Side-chain changes in a minibinder against a halobacterial histidine kinase

Target sequence: MGNDTERHVEDVMTASVATISRDATVSEAASTMRDRNISSLLVLGGETGIVTSTDVLEAVAEARDPERTHVEDLMTASVESINVGLRLQEVAAMMTNYGINHLPVRDKDGDYVGIVSSTDLRETIASQSAEQ

Starting binder sequence: SNYYFYSVAAIQVEKFRDRERKAEERAARSGSEEAERRAEELREIADRAETAFQSGDPDTLLEIIRNNM

Predicted starting complex, target first:
């Protein structure tokens, strides 16, 4: 059953993983996102977290000072990771059951290799349905 | 400042355009009415997101993002 229509996390994830310290400013996070052309960062320096471009946009909408607001103030804290070999339906179930929109992805060696979003899953699943 | 808005908003607009391009490729490949309708829907979403970006309107852009997460 490993045909081409079955997709795995690695097929849909953002494979460019960047990290940032929880003590970093929102300005540094935005710059990292722009420079790397990515919309989410792994947050290190404690329990693993995720900060996203949506989190930054929310801070802008709230008129927060990006030089005085820190990543830990915006991030989703204490995120669990998933294995790169998981299938999309398994990840979708996890996201639904836990109410989460982003998951870090690890390979078999435990290294972070990407981040997958609920939006990426939804678009891929919709694509598969349309082709049937 | 508005610099931080434009930096991260551009990323989001690009993601909407990427989704639109992929949907248009799927529609061209399949020829199905459902695929064509989805591509048109994604184009409209991307157009709205780009307008919010150009207007410096983070609230509208956030609404679009949240409704399409």
């Amino acid at each position: 059953m490993g045909n081409d229509t079955e997709r795995h996390v690695e097929d849909v994830m953002t494979a460019s993983v960047a990290t940032i310290s929880r003590d970093a400013t929102v300005s540094e996070a935005a710059s990292t996102m722009r420079d790397r052309n990515i919309s989410s960062l792994l947050v290190l320096g404690g329990e693993t977290g995720i900060v996203t471009s949506t989190d930054v946009l929310e801070a802008v909408a709230e008129a927060r000072d990006p030089e005085r607001t820190h990543v830990e103030d915006l991030m989703t804290a204490s995120v669990e990771s998933i294995n790169v070999g998981l299938r999309l339906q398994e990840v979708a179930a996890m996201m639904t059951n836990y109410g989460i929109n982003h998951l870090p992805v690890r390979d078999k060696d435990g290294d972070y290799v990407g981040i997958v979003s609920s939006t990426d899953l939804r678009e891929t699943i919709a694509s598969q349905s349309a082709e049937q | 400042s508005n610099y931080y808005f434009y930096s991260v908003a551009a990323i989001q607009v690009e993601k909407f355009r990427d989704r639109e391009r992929k949907a248009e490729e799927r529609a061209a490949r399949s020829g199905s009415e459902e695929a064509e309708r989805r591509a048109e829907e994604l184009r409209e979403i991307a157009d709205r997101a780009e307008t919010a970006f150009q207007s410096g309107d983070p609230d509208t852009l956030l609404e679009i993002i949240r409704n399409n997460m």

The target is a histidine kinase from Halobacteria, possibly a single domain of it. The site is mostly helical, with a nonpolar patch at Ala30, Met33, Val56, Leu57, Val60 and Ala61 and charged side chains at Arg34, Glu58 and Glu123. The 69-residue binder meets it with its first and third helices. All structures and binding effects here are computed, not measured.

Changes are named by binder position. Each trial alters the baseline, the best design up to that point.

In trial 1, the Tyr6Arg + Arg19Met variant shows better predicted binding and becomes the baseline. Binder position 6 makes no lasting contact with either side chain. At position 19, arginine lies against the target's Thr119 and Glu123, whereas methionine touches only Glu123, and the binder's Met69 leaves the target's Asn101. These contacts do not explain the gain.

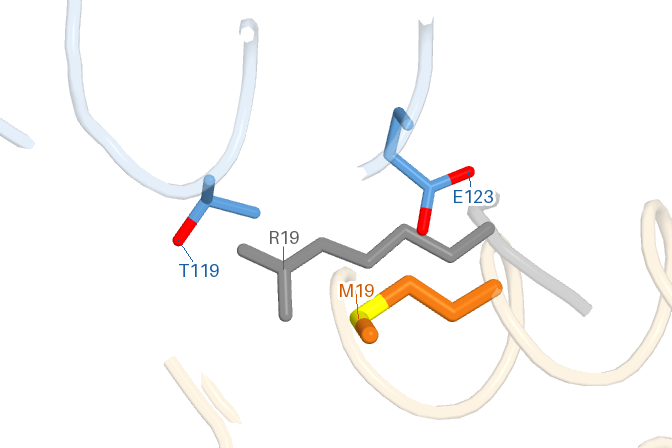
Arg19Met beside the target's Thr119 and Glu123, with the old side chain gray, the new one orange and target residues blue. In every panel, a dashed line is a polar contact in that particular model; a bond that most other predictions lack is treated as absent in the text.

In trial 2, the effect of Ala9Tyr + Arg26Met on predicted binding is a large reduction, with no reliable bound pose. In the baseline, binder Ala9 grazes the target's Leu57, and binder Arg26 rests on the target's Ala126, Ser127 and Ala130. A tyrosine ring may not fit where alanine does, or the charge at position 26 may matter.

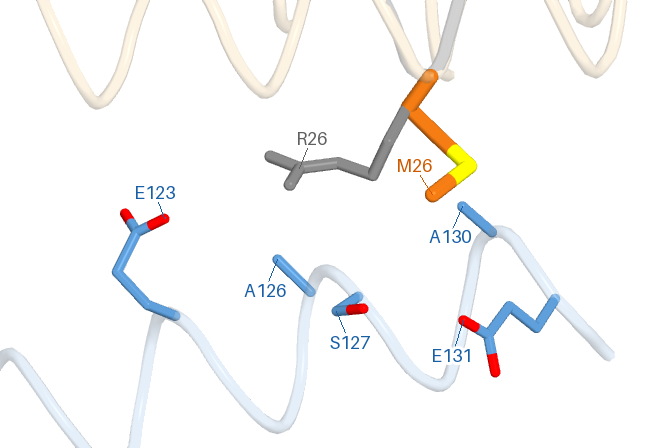
Arg26Met, overlaid on the earlier design's pose, near the target's Glu123, Ala126, Ser127 and Ala130.

Trial 3 evaluates Lys22Gln + Leu62Pro. This binder is predicted to bind far more weakly than the baseline and cannot be placed with confidence. The original Lys22 only brushes the target's Glu123, but Leu62 sits against the target's Leu57 and Glu58. Proline is the likelier cause, since it removes that side chain and lacks the backbone NH needed within a helix.

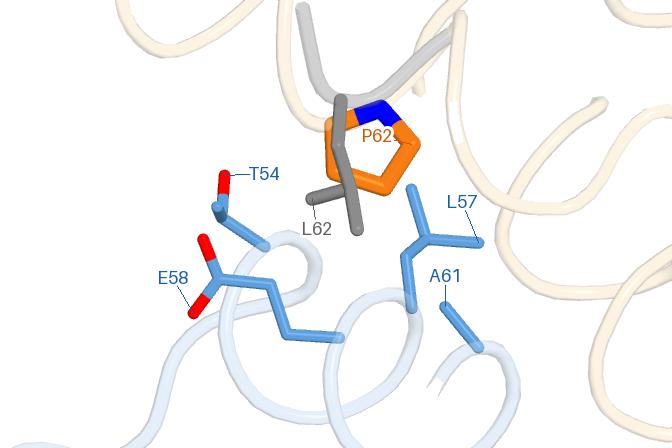
Leu62Pro with the target's Thr54, Leu57, Glu58 and Ala61.

With Phe5Trp + Ile11Val in trial 4, affinity will probably decrease. Tryptophan keeps phenylalanine's contacts with the target's Leu57 and Val60, but binder Pro58 leaves the target's Ala61, perhaps displaced by the larger ring. At position 11, the shorter valine gives up the target's Met33, keeps Ile38 and Ser39, and adds Arg34 and Asn37.

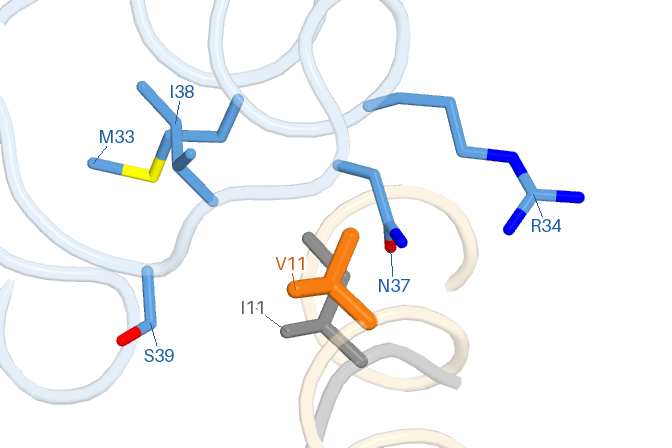
Ile11Val among the target's Met33, Arg34, Asn37, Ile38 and Ser39.

In trial 5, the Ile11Val + Met19Arg variant shows essentially unchanged predicted binding, and the baseline stands. Valine again trades the target's Met33 for Arg34, while the restored arginine touches the target's Thr119 and forms a salt bridge with Glu123. Unless the changes offset each other, both are tolerated, which points to tryptophan as the liability in trial 4.

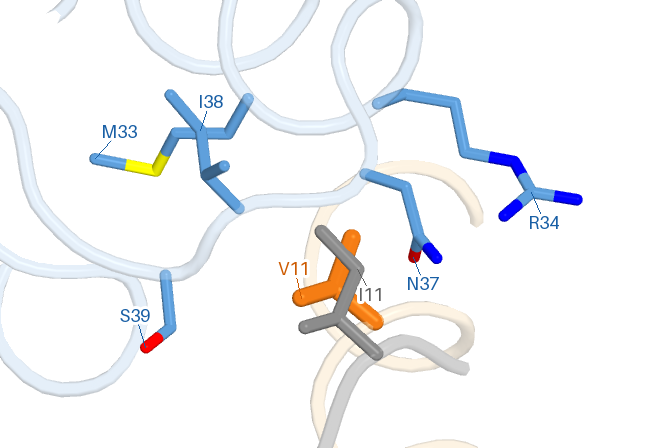
Ile11Val with the target's Met33, Arg34, Ile38 and Ser39.

In trial 6, the effect of Ala10Thr + Asp59Lys + Ile65Val on predicted binding is an improvement, and all three are carried forward. In the third helix, Lys59 settles on the target's Ala61, which aspartate scarcely reaches. Val65 rests on the target's Thr54, where isoleucine only skims Thr54 and Leu57. Binder position 10 has no stable contact, and binder Ile11 loses the target's Ile38. Closer packing may help, as may removing a negative charge near an acidic surface, but no change is isolated.

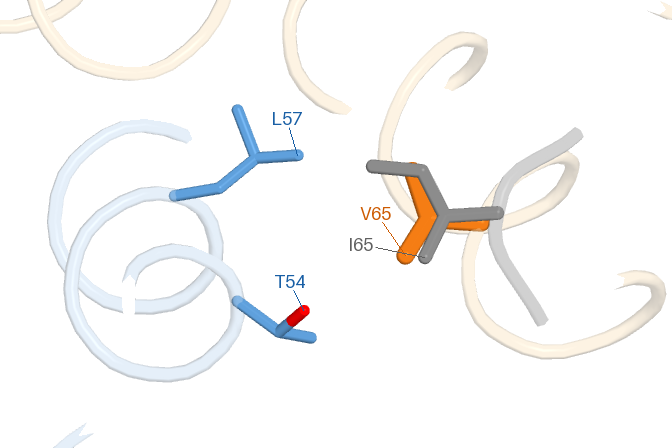
Ile65Val beside the target's Thr54 and Leu57.

Trial 7 evaluates Phe5Tyr + Ile11Thr + Pro58Ser + Leu62Glu. This binder is expected to bind far more weakly, and no dependable pose emerges. In the baseline, Phe5, Pro58 and Leu62 together cover the target's Leu57, Glu58, Val60 and Ala61, while Ile11 meets the target's Met33 and Ser39. Every replacement adds a polar group that is costly to bury, and the new glutamate may also repel the target's Glu58.

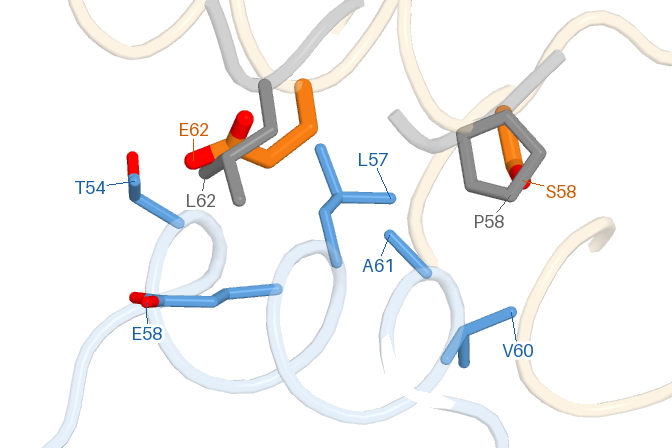
Leu62Glu and Pro58Ser with the target's Leu57, Glu58, Val60 and Ala61.

With Ile11Leu + Phe53Leu + Arg66Lys + Met69Gln in trial 8, affinity will probably increase, and this variant becomes the baseline. Leu11 keeps the target's Met33 and exchanges Ser39 for Asn37. Lys66 preserves the salt bridge to the target's Glu58. Gln69 retains the backbone hydrogen bond to the target's Arg122, and now both touches and hydrogen-bonds to Asn101, a natural partner for an amide. Binder position 53 stays off the interface, while binder Lys15 swaps a hydrogen bond with the target's Ser39 for packing on Thr119. The new bond at position 69 plausibly contributes, though the four changes cannot be separated.

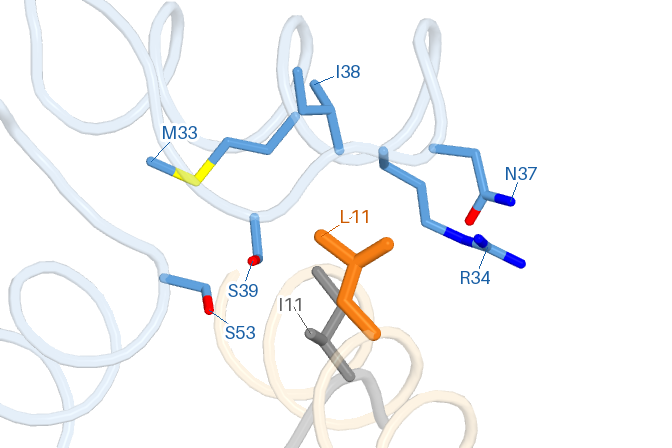
Ile11Leu among the target's Met33, Asn37, Ile38 and Ser39.

In trial 9, the Leu61Ile + Leu62Lys + Asn68His variant shows much poorer predicted binding. Ile61 still touches the target's Leu57, but Lys62 loses it and keeps only Glu58. Histidine, like asparagine, merely grazes the target's Thr119 and Arg122. Binder Gln12 also loses a hydrogen bond to the target's Thr54, and binder Lys15 leaves Thr119. A positive charge near the target's Glu58 appears to be no substitute for covering Leu57.

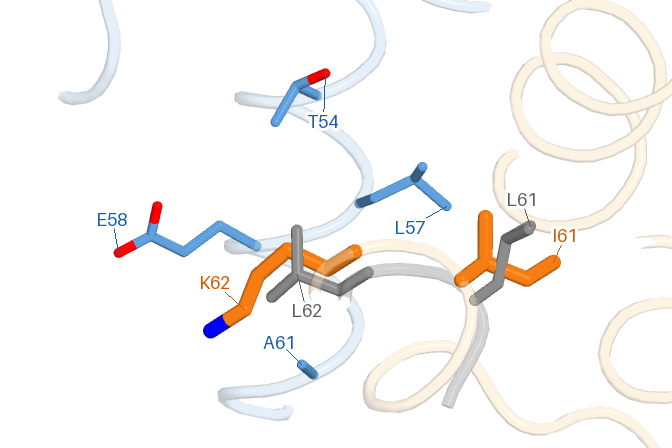
Leu62Lys and Leu61Ile with the target's Thr54, Leu57 and Glu58.

In trial 10, the effect of Phe5Met + Pro58Ile + Leu62Trp on predicted binding is a large reduction. Met5 keeps the target's Val60 but shifts from Leu57 to Val56, and Ile58 loses the target's Ala61. Trp62 keeps leucine's partners, while binder Lys66 loses its salt bridge to the target's Glu58. All three replacements are hydrophobic, which suggests that this patch also requires a particular shape.

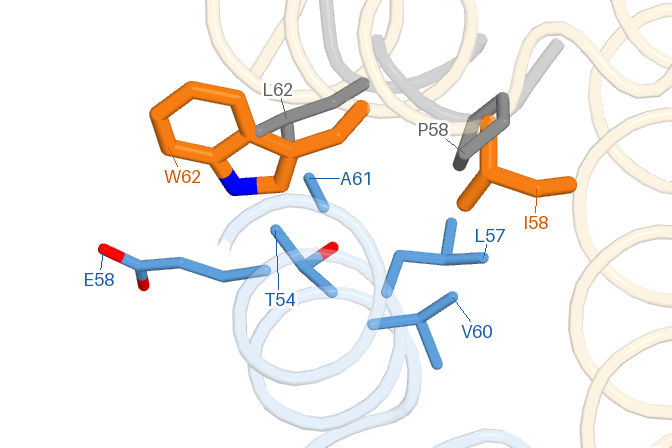
Leu62Trp and Pro58Ile with the target's Leu57, Glu58, Val60 and Ala61.

Trial 11 evaluates Glu14Gln + Arg38Lys + Leu42Ala + Pro58Ile. This binder is predicted to bind more weakly than the baseline. In the second helix, Arg38 forms a salt bridge to the target's Glu123 that the shorter lysine does not make. Ile58 keeps proline's contacts this time, position 14 still only brushes the target's Asn37, and binder Lys66 gains packing on the target's Glu58. The missing bridge is a plausible cause, although Leu42Ala, away from the interface, could loosen the fold.

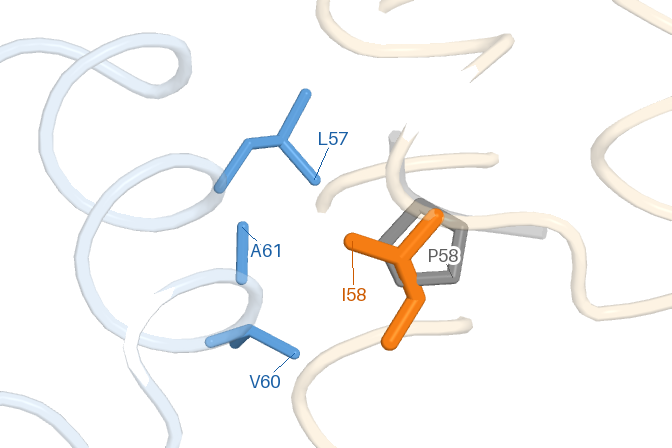
Pro58Ile beside the target's Leu57, Val60 and Ala61.

With Ser7Gln + Asp47Asn in trial 12, affinity will probably stay about the same, and neither change is kept. Binder Ser7 lies against the target's Arg34, whereas glutamine makes only glancing contact with Ala30, Ser31 and Arg34. Binder position 47 has no regular partner. The serine contact therefore seems to contribute little.

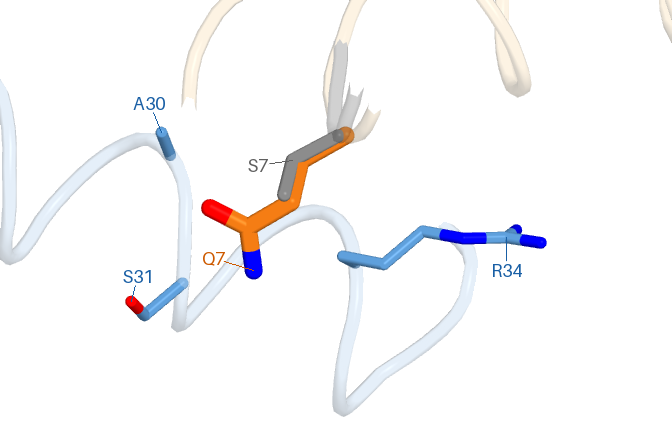
Ser7Gln near the target's Ala30, Ser31 and Arg34.

In trial 13, the Arg38Lys + Leu62Ile variant shows poorer predicted binding. Ile62 keeps leucine's contacts with the target's Leu57 and Glu58. Lysine again drops the salt bridge to the target's Glu123, and binder Arg26 leaves the target's Ser127. The repetition suggests that arginine's reach matters at position 38, though a cost from isoleucine is not excluded.

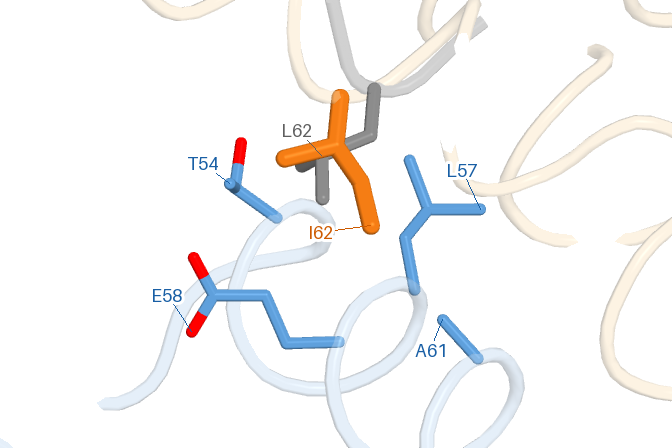
Leu62Ile with the target's Thr54, Leu57, Glu58 and Ala61.

In trial 14, the effect of Ser7Asn + Val8Gln + Glu34Lys + Lys59Arg on predicted binding is a reduction. Gln8 occupies valine's place among the target's Ala30, Ser53, Val56 and Leu57, adding hydrogen bonds to Ser53 and the Ala30 backbone, but binder Gln12 loses its bond to the target's Thr54. Binder positions 7 and 59 keep their partners, and Lys34 just reaches the target's Ser129. The new bonds may not repay the cost of burying an amide in a largely nonpolar pocket.

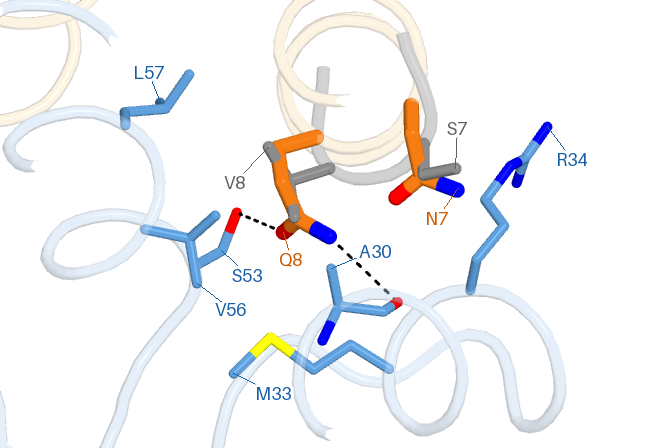
Val8Gln and Ser7Asn with the target's Ala30, Arg34, Ser53, Val56 and Leu57.

Trial 15 evaluates Leu11Thr + Glu34Asp + Pro58Ser + Gln69Glu. This binder is expected to bind far more weakly. Thr11 loses the target's Met33 and only skims Arg34, Asn37 and Ile38, while Ser58 loses the target's Val60. Glu69 keeps the hydrogen bonds to the target's Asn101 and Arg122 and moves its packing to Thr54, bonding there as binder Gln12 lets go. Binder position 34 has no settled contact. As in trial 7, small polar residues at positions 11 and 58 probably cover the nonpolar surface poorly.

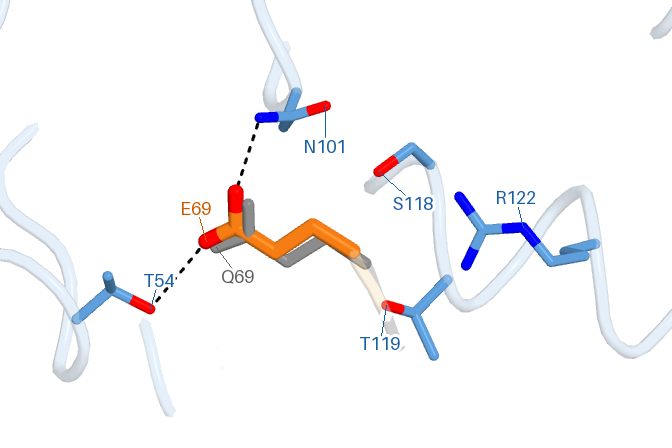
Gln69Glu with the target's Thr54, Asn101 and Arg122.

With Val8Lys + Gln12Leu + Ser32His + Leu61Phe in trial 16, affinity will probably fall steeply, and the pose becomes uncertain. Lysine would put a charge into the pocket that Val8 fills, and leucine cannot make Gln12's hydrogen bonds to the target's Ser53 and Thr54. Phenylalanine adds bulk where binder Leu61 meets the target's Leu57, while Ser32 lies in a binder loop off the interface. Any of the three interface changes could be responsible.

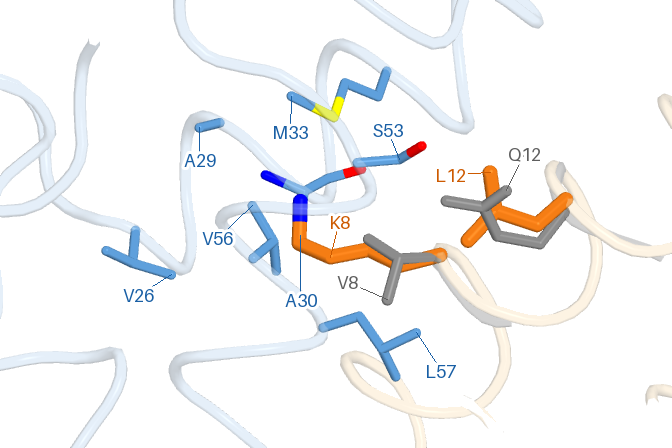
Val8Lys and Gln12Leu, overlaid on the earlier design's pose, with the target's Ala30, Ser53, Val56 and Leu57.

The best design is that of trial 8, carrying Tyr6Arg + Ala10Thr + Ile11Leu + Arg19Met + Phe53Leu + Asp59Lys + Ile65Val + Arg66Lys + Met69Gln. It is predicted to bind far better than the starting binder, with a confidently modelled interface.

Final binder sequence: SNYYFRSVATLQVEKFRDMERKAEERAARSGSEEAERRAEELREIADRAETALQSGDPKTLLEIVKNNQ

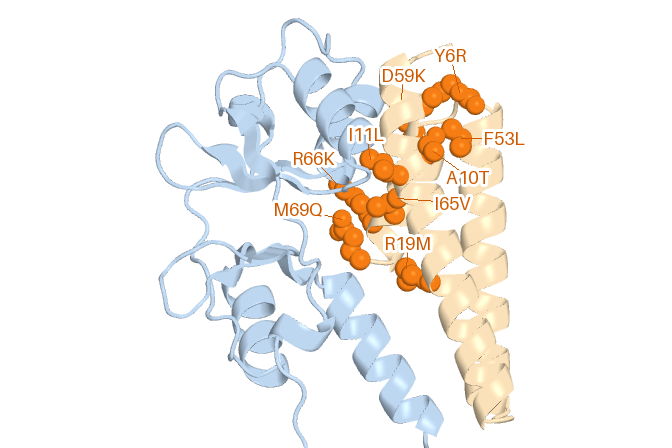
The whole final complex, with the target pale blue, the binder pale orange and side chains that differ from the start as orange spheres.

The predictions favor a closely fitted nonpolar center: binder Phe5, Val8, Pro58, Leu61 and Leu62 over the target's Leu57 and its neighbors, with an aliphatic residue at position 11 near the target's Met33. Around it they favor matched polar groups. Binder Tyr4 hydrogen-bonds to the target's Ser27 and Glu67, Gln12 to Ser53 and Thr54, and Gln69 to Asn101. Binder Lys15 pairs with the target's Asp120, Lys66 with Glu58, and Arg26 and Arg38 with Glu123. Binder positions 7 and 19 appear more forgiving.

Since every trial combines changes, the cautions are inferences. The predictions disfavor polar or charged residues in the center, larger rings at binder positions 5, 9, 61 and 62, proline at 62 and lysine at 38. Added hydrogen bonds do not appear to compensate for disturbed nonpolar packing.